# Variants of a minibinder against a DUF4258 domain-containing protein

The target is a DUF4258 domain-containing protein from Micromonosporaceae.

Target sequence: MPLVRIHLDTDRTTARRVLQLHREGRIHHESREAARDQALRQGRTPAGDPVFVGITNGRRDVQLLYDVEVYTDATR

Starting binder sequence: GLKIKVEQKGDKLDVKIDSPDVKAEFIEKEGDIYEYILYIKNKNGEDDVYFLDFDPKKKLTKVINNVGEELILPKDPKDPAVEHILEIIKALQ

Here is the predicted structure of the unmutated complex.
Amino acid sequence: MPLVRIHLDTDRTTARRVLQLHREGRIHHESREAARDQALRQGRTPAGDPVFVGITNGRRDVQLLYDVEVYTDATR
Amino acid sequence: GLKIKVEQKGDKLDVKIDSPDVKAEFIEKEGDIYEYILYIKNKNGEDDVYFLDFDPKKKLTKVINNVGEELILPKDPKDPAVEHILEIIKALQ
Repeated sequence: MPLVRIHLDTDRTTARRVLQLHREGRIHHESREAARDQALRQGRTPAGDPVFVGITNGRRDVQLLYDVEVYTDATR
Repeated sequence: GLKIKVEQKGDKLDVKIDSPDVKAEFIEKEGDIYEYILYIKNKNGEDDVYFLDFDPKKKLTKVINNVGEELILPKDPKDPAVEHILEIIKALQ
């Protein structure tokens, strides 16, 4: 099942909180649901929960990175 | 080495680095912790992100990488990214 990498723009305070939760083995639910919603907006259907993979530089601030397994796209 | 200019602006340091591959910014004070974000370009041309936490006496307390792991900084680094981190920490202290 293919993976899609979702880039969520966010501020550094939120990114720091997500990292802190991740280090504690906990889920930042708001961002995970935002990653799911963004996959849907890109026309992909999530097959499971998005998985946090880290942060990187963004255009204004930083981005959260999530990997999402998706169902194979129907050919158009 | 990196050319680093540091200027005290109130209770934070303004950091300018003369390199296209490295940036450092003051994020904010949270409680008693002063935090800086570093962006260090990797071999793929993407930025790896690091957080540096300092106490009010400018002592480094924590370094966290882009996946939330706390880094233990070696005395004799082999990784260019770690060398840059150490140079920046020295400049901030």

All structures and binding outcomes described here are computed, not measured.

1. Briefly, what is G68M, in a binder loop, predicted to do to binding? Result: Impair it. Gly68 lies at the fringe of the target's helical residues Leu19 and Arg23, and with methionine there the binder cannot be placed reliably on the target. A long side chain may not fit, though there are no dependable contacts to confirm this. The starting design remains the parent, the best design so far, on which the next change is made.

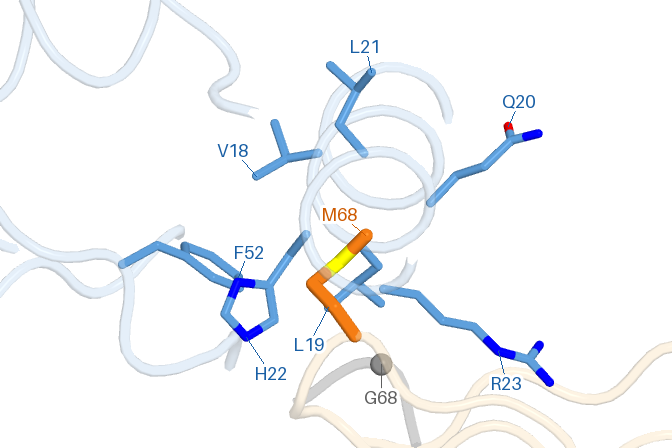
G68M laid onto the parent's pose near target Leu19, His22 and Arg23, with the old residue in gray, the new one in orange and target residues in blue. Throughout, dashed lines are the polar contacts of just the one model drawn; only those that persist from model to model count as bonds in the text.

2. What is the expected effect on affinity of G68D, at the same loop position? Result: A decrease. Aspartate could in principle pair with target Arg23, yet this mutant also has no trustworthy binding arrangement. Since a hydrophobic and an acidic replacement both fare worse, the loop may need glycine's small size or backbone freedom. Gly68 stays.

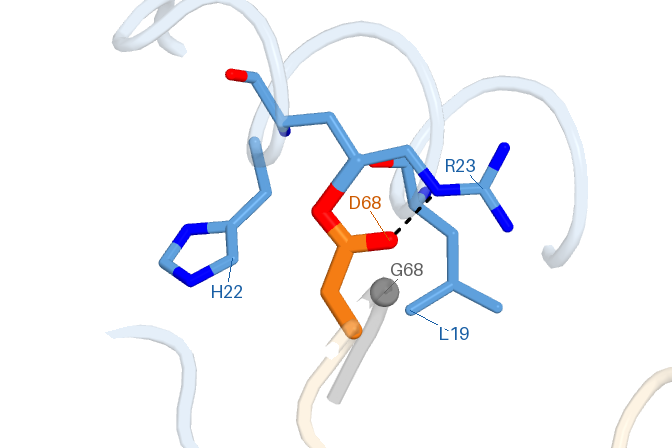
G68D beside target Leu19, His22 and Arg23.

3. Is N66I, also in a binder loop, likely to harm binding? Result: Yes, it is predicted to be harmful. Asn66 rests against Ile55 in a target strand, pairs with it backbone to backbone, and also hydrogen-bonds to that backbone through its side chain. Isoleucine has no polar group to offer, which may matter, but the mutant's placement is too uncertain to tell. Asn66 stays.

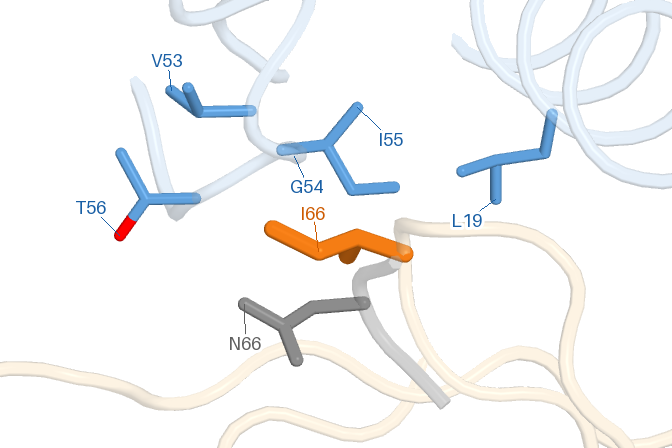
N66I laid onto the parent's pose near target Gly54, Ile55 and Thr56.

4. Is I64Y, in binder strand 6, worth making? Result: Probably, yes; a large gain in binding is predicted. Ile64 only grazes target Arg16 and Arg23, whereas Tyr64 lies against Arg23. An aromatic ring reaches farther and offers a flat face that suits arginine, a plausible source of the gain. This mutant becomes the parent.

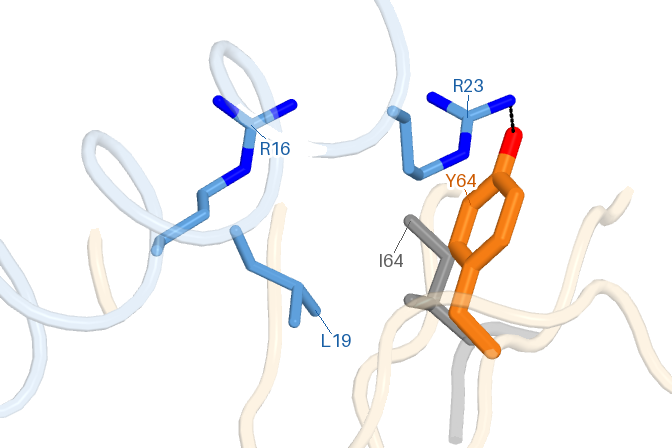
I64Y with target Arg16, Leu19 and Arg23.

5. Does Y64F improve the binder's affinity for the target? Result: No, predicted affinity is about steady. Phe64 meets target Arg23 as Tyr64 does, which suggests that the ring does the work and the hydroxyl adds little. The parent keeps Tyr64.

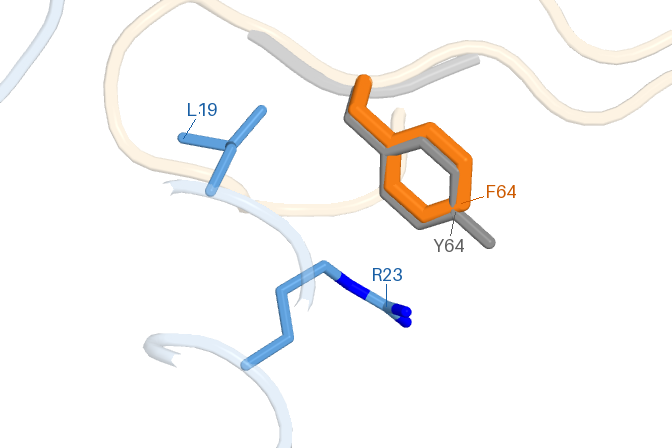
Y64F with target Leu19 and Arg23.

6. In short, how does Y39Q, in binder strand 4, affect modelled binding? Result: Hardly at all. Tyr39 sits against the target's strand residues Asn57 and Val62, while Gln39 hydrogen-bonds to Asn57 instead. Binder Asp47 also trades its hydrogen bond and packing with Asn57 for a backbone hydrogen bond. The gains and losses seem to cancel, and the parent is unchanged.

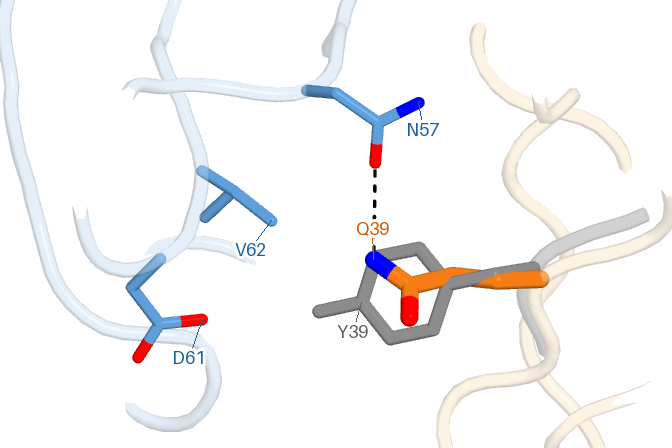
Y39Q with target Asn57, Asp61 and Val62.

7. What shift in affinity is expected for D53W, in binder strand 5? Result: A decrease. Asp53 forms a salt bridge with target Arg16, whereas Trp53 merely brushes target Gln20. Binder Glu28 picks up a bridge to Arg16, but binder Ile27 loses contact with target Thr13, and the Gly68 backbone loses its hydrogen bond to target Arg23. The bulky ring apparently disturbs the interface without finding a surface of its own. Asp53 stays.

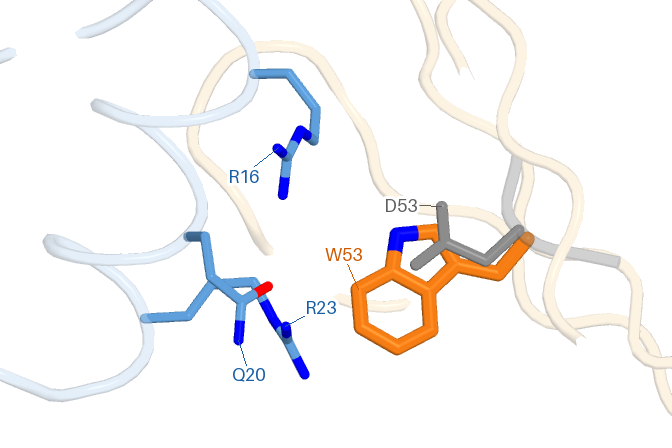
D53W with target Arg16, Gln20 and Arg23.

8. Is the binder loop change N66Q likely to hurt binding? Result: Yes, a loss is predicted. Gln66 keeps the backbone pairing and packing with target Ile55 but loses the side-chain hydrogen bond to its backbone. Binder Ile27 also comes away from target Arg16. Glutamine has the same amide as asparagine on a longer stem, which probably puts it out of position. Asn66 stays.

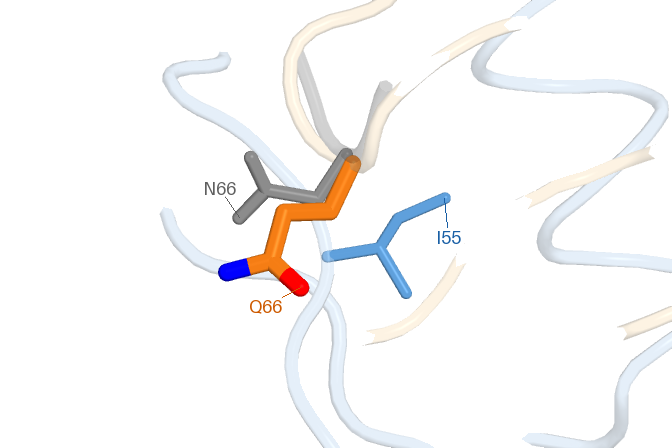
N66Q with target Ile55.

9. Would Y39F, in binder strand 4, be worthwhile? Result: Probably, yes; binding is predicted to improve. Phe39 lies against target Asn57 and Val62 just as Tyr39 does, so the contacts do not explain the gain. One possibility is that the hydroxyl is costly to bury without a partner. The mutant becomes the parent, carrying I64Y and Y39F.

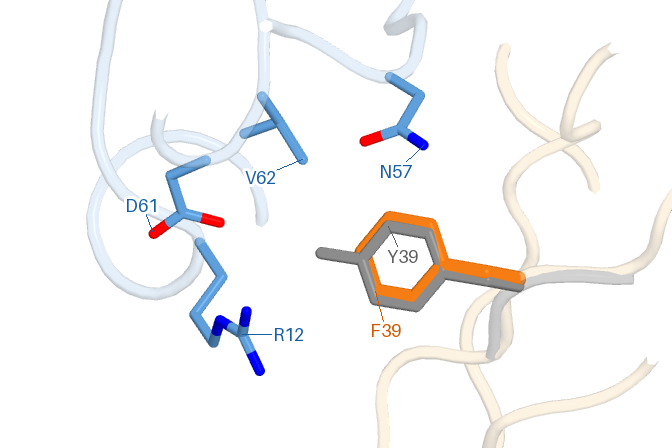
Y39F with target Arg12, Asn57, Asp61 and Val62.

10. Does Y64L, in binder strand 6, raise affinity? Result: No, computed affinity drops. Leu64 still touches target Arg23, but binder Lys62 now sits near that like charge. Also lost are the salt bridge from binder Glu30 to target Arg16 and the packing of binder Val49 and Asn66 against target Asn57 and Ile55, respectively. With leucine and isoleucine both trailing tyrosine, a ring seems to matter beyond simple hydrophobicity. Tyr64 stays.

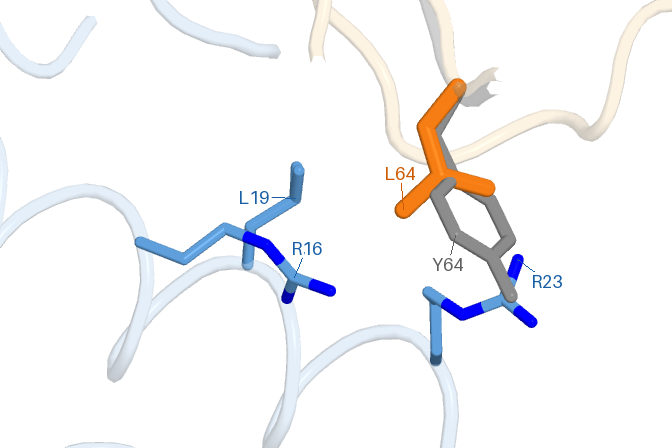
Y64L with target Arg16, Leu19 and Arg23.

11. Briefly, what does F51M, in binder strand 5, do to predicted binding? Result: It impairs it greatly. Phe51 spans Arg16 and Leu19 on the target's helix and Ile55 on its strand, while Met51 reaches only the helix. Binder Val49 shifts from target Asn57 to Ile55, and binder Asn66 no longer rests against Ile55. A flexible chain probably fills this space less well than a broad ring. Phe51 stays.

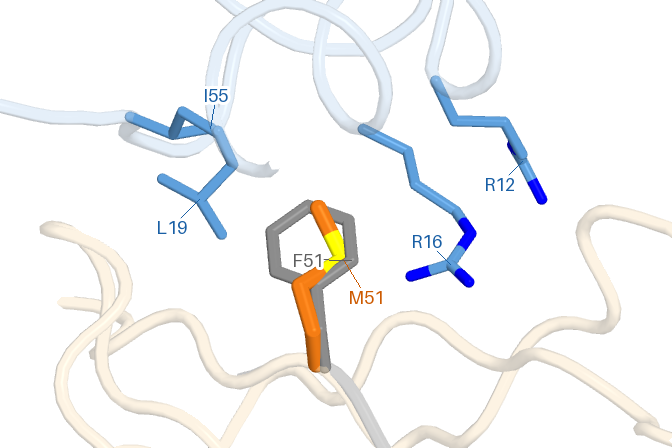
F51M with target Arg12, Arg16, Leu19 and Ile55.

12. What difference in affinity is expected from Y64F, now that the parent carries Phe39? Result: None to speak of. Either ring settles against target Arg23, so the hydroxyl appears dispensable in this background too. The parent keeps Tyr64.

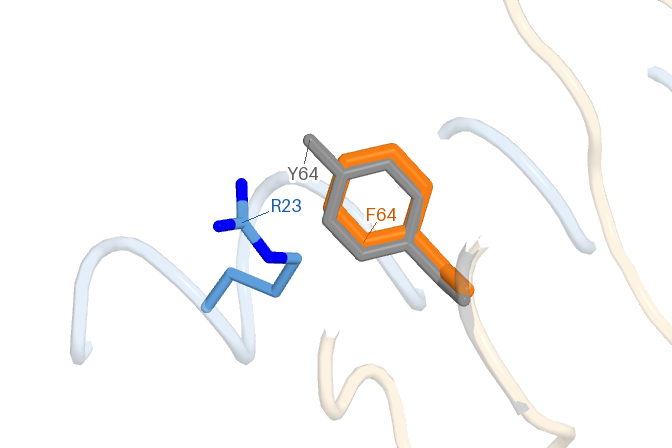
Y64F with target Arg23.

13. Is E35H, in binder strand 4, likely to be harmful to binding? Result: No, it is predicted to be beneficial. Glu35 lies along target Arg16 and forms a salt bridge with it. His35 keeps the packing and makes a hydrogen bond, while binder Glu28 gains a salt bridge to the same arginine. The benefit may come from giving Arg16 a polar ring while other residues supply the negative charge. E35H joins I64Y and Y39F in the new parent.

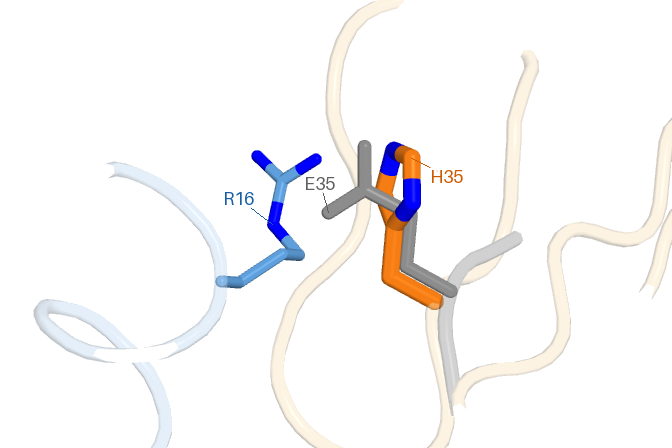
E35H with target Arg16.

14. Is F26H, in binder strand 3, worth making? Result: Not for binding; little difference is expected. Both phenylalanine and histidine make only glancing contact with target Arg12, so this side chain probably contributes little to the interface. Phe26 stays.

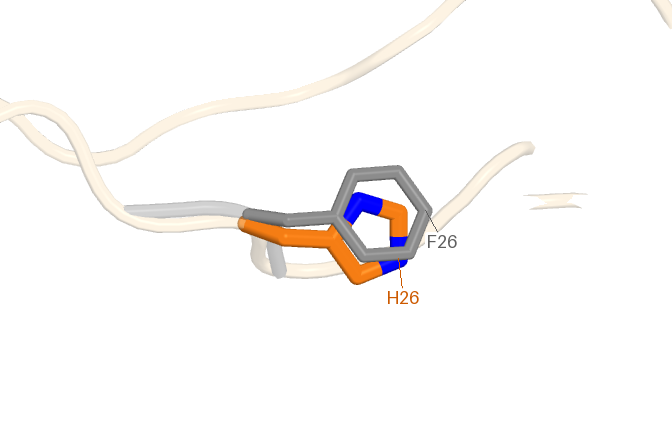
F26H, with no target residue close enough to be drawn.

15. Does I37Q, in binder strand 4, improve affinity for the target? Result: No, predicted affinity drops sharply. Ile37 presses against target Arg12. Gln37 keeps that contact, reaches target Val62 and hydrogen-bonds to target Asp61, while binder Val49 and Phe51 gain contacts with target Val62 and Ala15, respectively. These additions do not explain the drop. Perhaps burying a polar amide costs more than they repay. Ile37 stays.

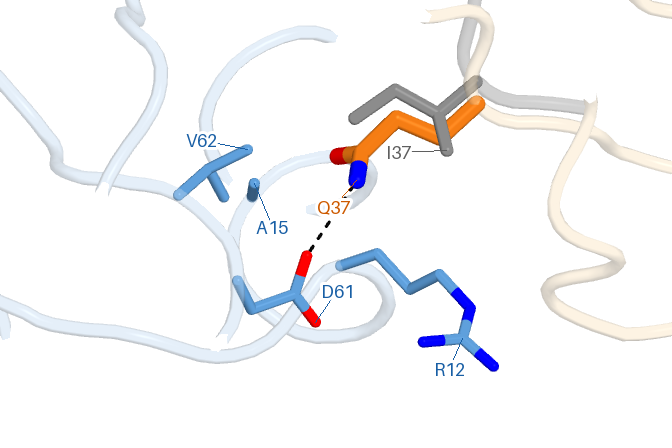
I37Q with target Arg12, Ala15, Asp61 and Val62.

16. In short, what does Y64F do to modelled binding with both His35 and Phe39 in the binder? Result: It has no appreciable effect. The contact with target Arg23 again survives removal of the hydroxyl, consistent with the ring being the useful part. The parent is unchanged.

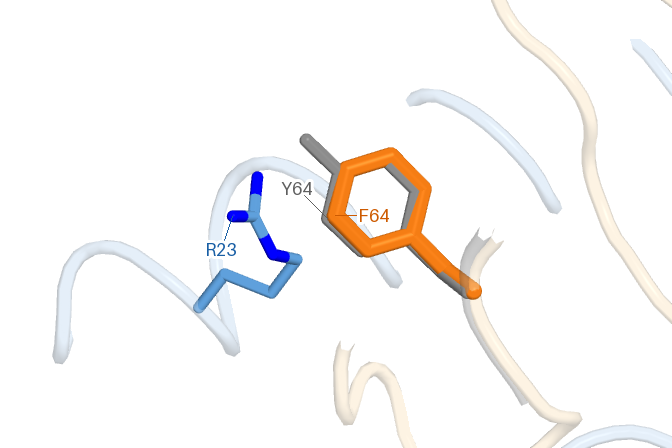
Y64F beside target Arg23.

17. What is the expected effect on affinity of F51K, in binder strand 5? Result: A large decrease. Like methionine, lysine keeps contact with target Arg16 and Leu19 but misses Ile55, and it also brings a positive charge near Arg16. Binder His35 loses its hydrogen bond to Arg16 and binder Val49 leaves target Asn57, although binder Phe26 gains a backbone hydrogen bond to target Arg12. Both replacements suggest that this position needs to span the target's helix and strand. Phe51 stays.

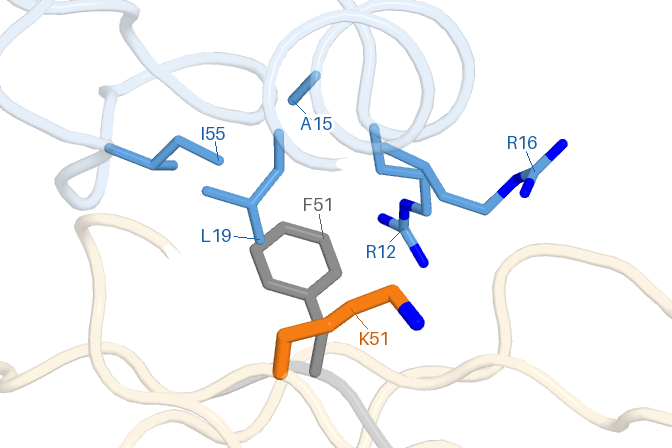
F51K with target Arg12, Ala15, Arg16, Leu19 and Ile55.

18. Is the binder loop change N66T likely to harm binding? Result: Yes, the predicted harm is large. Thr66 makes the same kinds of hydrogen bond and packing with target Ile55 as Asn66, and the only loss is the packing of binder Asp47 against target Asn57. That hardly accounts for so large a fall. Since isoleucine, glutamine and threonine all fare worse, asparagine's particular shape or backbone preferences may suit this loop. Asn66 stays.

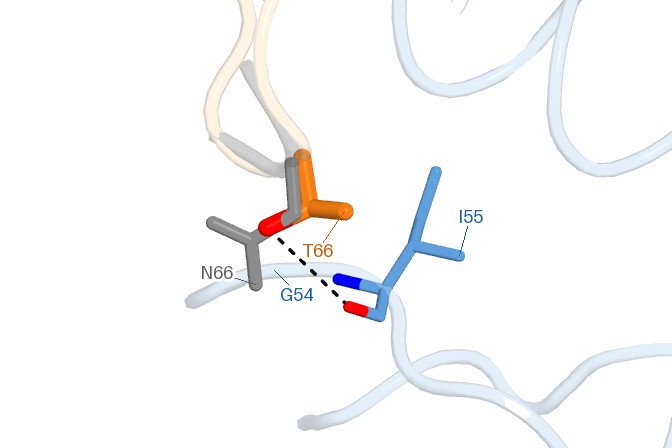
N66T with target Gly54 and Ile55.

19. Would I37T, in binder strand 4, be worthwhile? Result: Probably not; binding is predicted to fall steeply. Thr37 still touches target Arg12, but binder Glu25 loses its salt bridge to that arginine, while binder Phe26 gains a backbone hydrogen bond to it. Threonine is branched like isoleucine but smaller and polar. Together with I37Q, this suggests a need for hydrophobic bulk here. Ile37 stays.

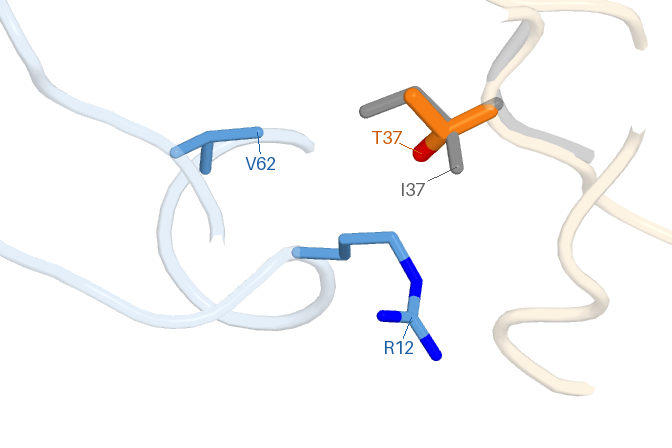
I37T with target Arg12 and Val62.

The best design overall is mutant 13, which carries E35H, Y39F and I64Y. It is predicted to bind far better than the starting design, and its interface is modelled with confidence.

Final binder sequence: GLKIKVEQKGDKLDVKIDSPDVKAEFIEKEGDIYHYILFIKNKNGEDDVYFLDFDPKKKLTKVYNNVGEELILPKDPKDPAVEHILEIIKALQ

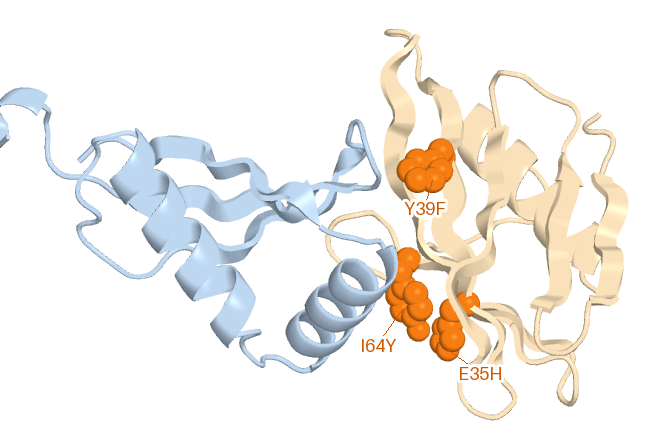
The whole final complex, with the target in pale blue, the binder in pale orange and the side chains changed by E35H, Y39F and I64Y as orange spheres.

The predictions favor a binder that meets this target's helical arginines with rings and hydrophobic surface as well as negative charge. Target Arg23 is best served by an aromatic residue at binder position 64, either tyrosine or phenylalanine. At target Arg16, the favored arrangement has binder His35 alongside salt bridges from Glu28 and Glu30. Target Arg12 rests against binder Ile27 and Ile37 and pairs with Glu25.

Toward the target's strands, the predictions favor binder Phe51 linking target Arg16 and Leu19 to Ile55, binder Phe39 covering target Asn57 and Val62, and binder Asn66 bonding to the backbone of Ile55. Binder Asp47 and Val49 complete this patch around target Thr56 and Asn57.

The changes most strongly disfavored are polar side chains at binder position 37, flexible chains in place of Phe51, and threonine at 66. The predictions also argue against isoleucine or glutamine at 66, aliphatic residues at 64, tryptophan in place of Asp53, and methionine or aspartate in place of Gly68.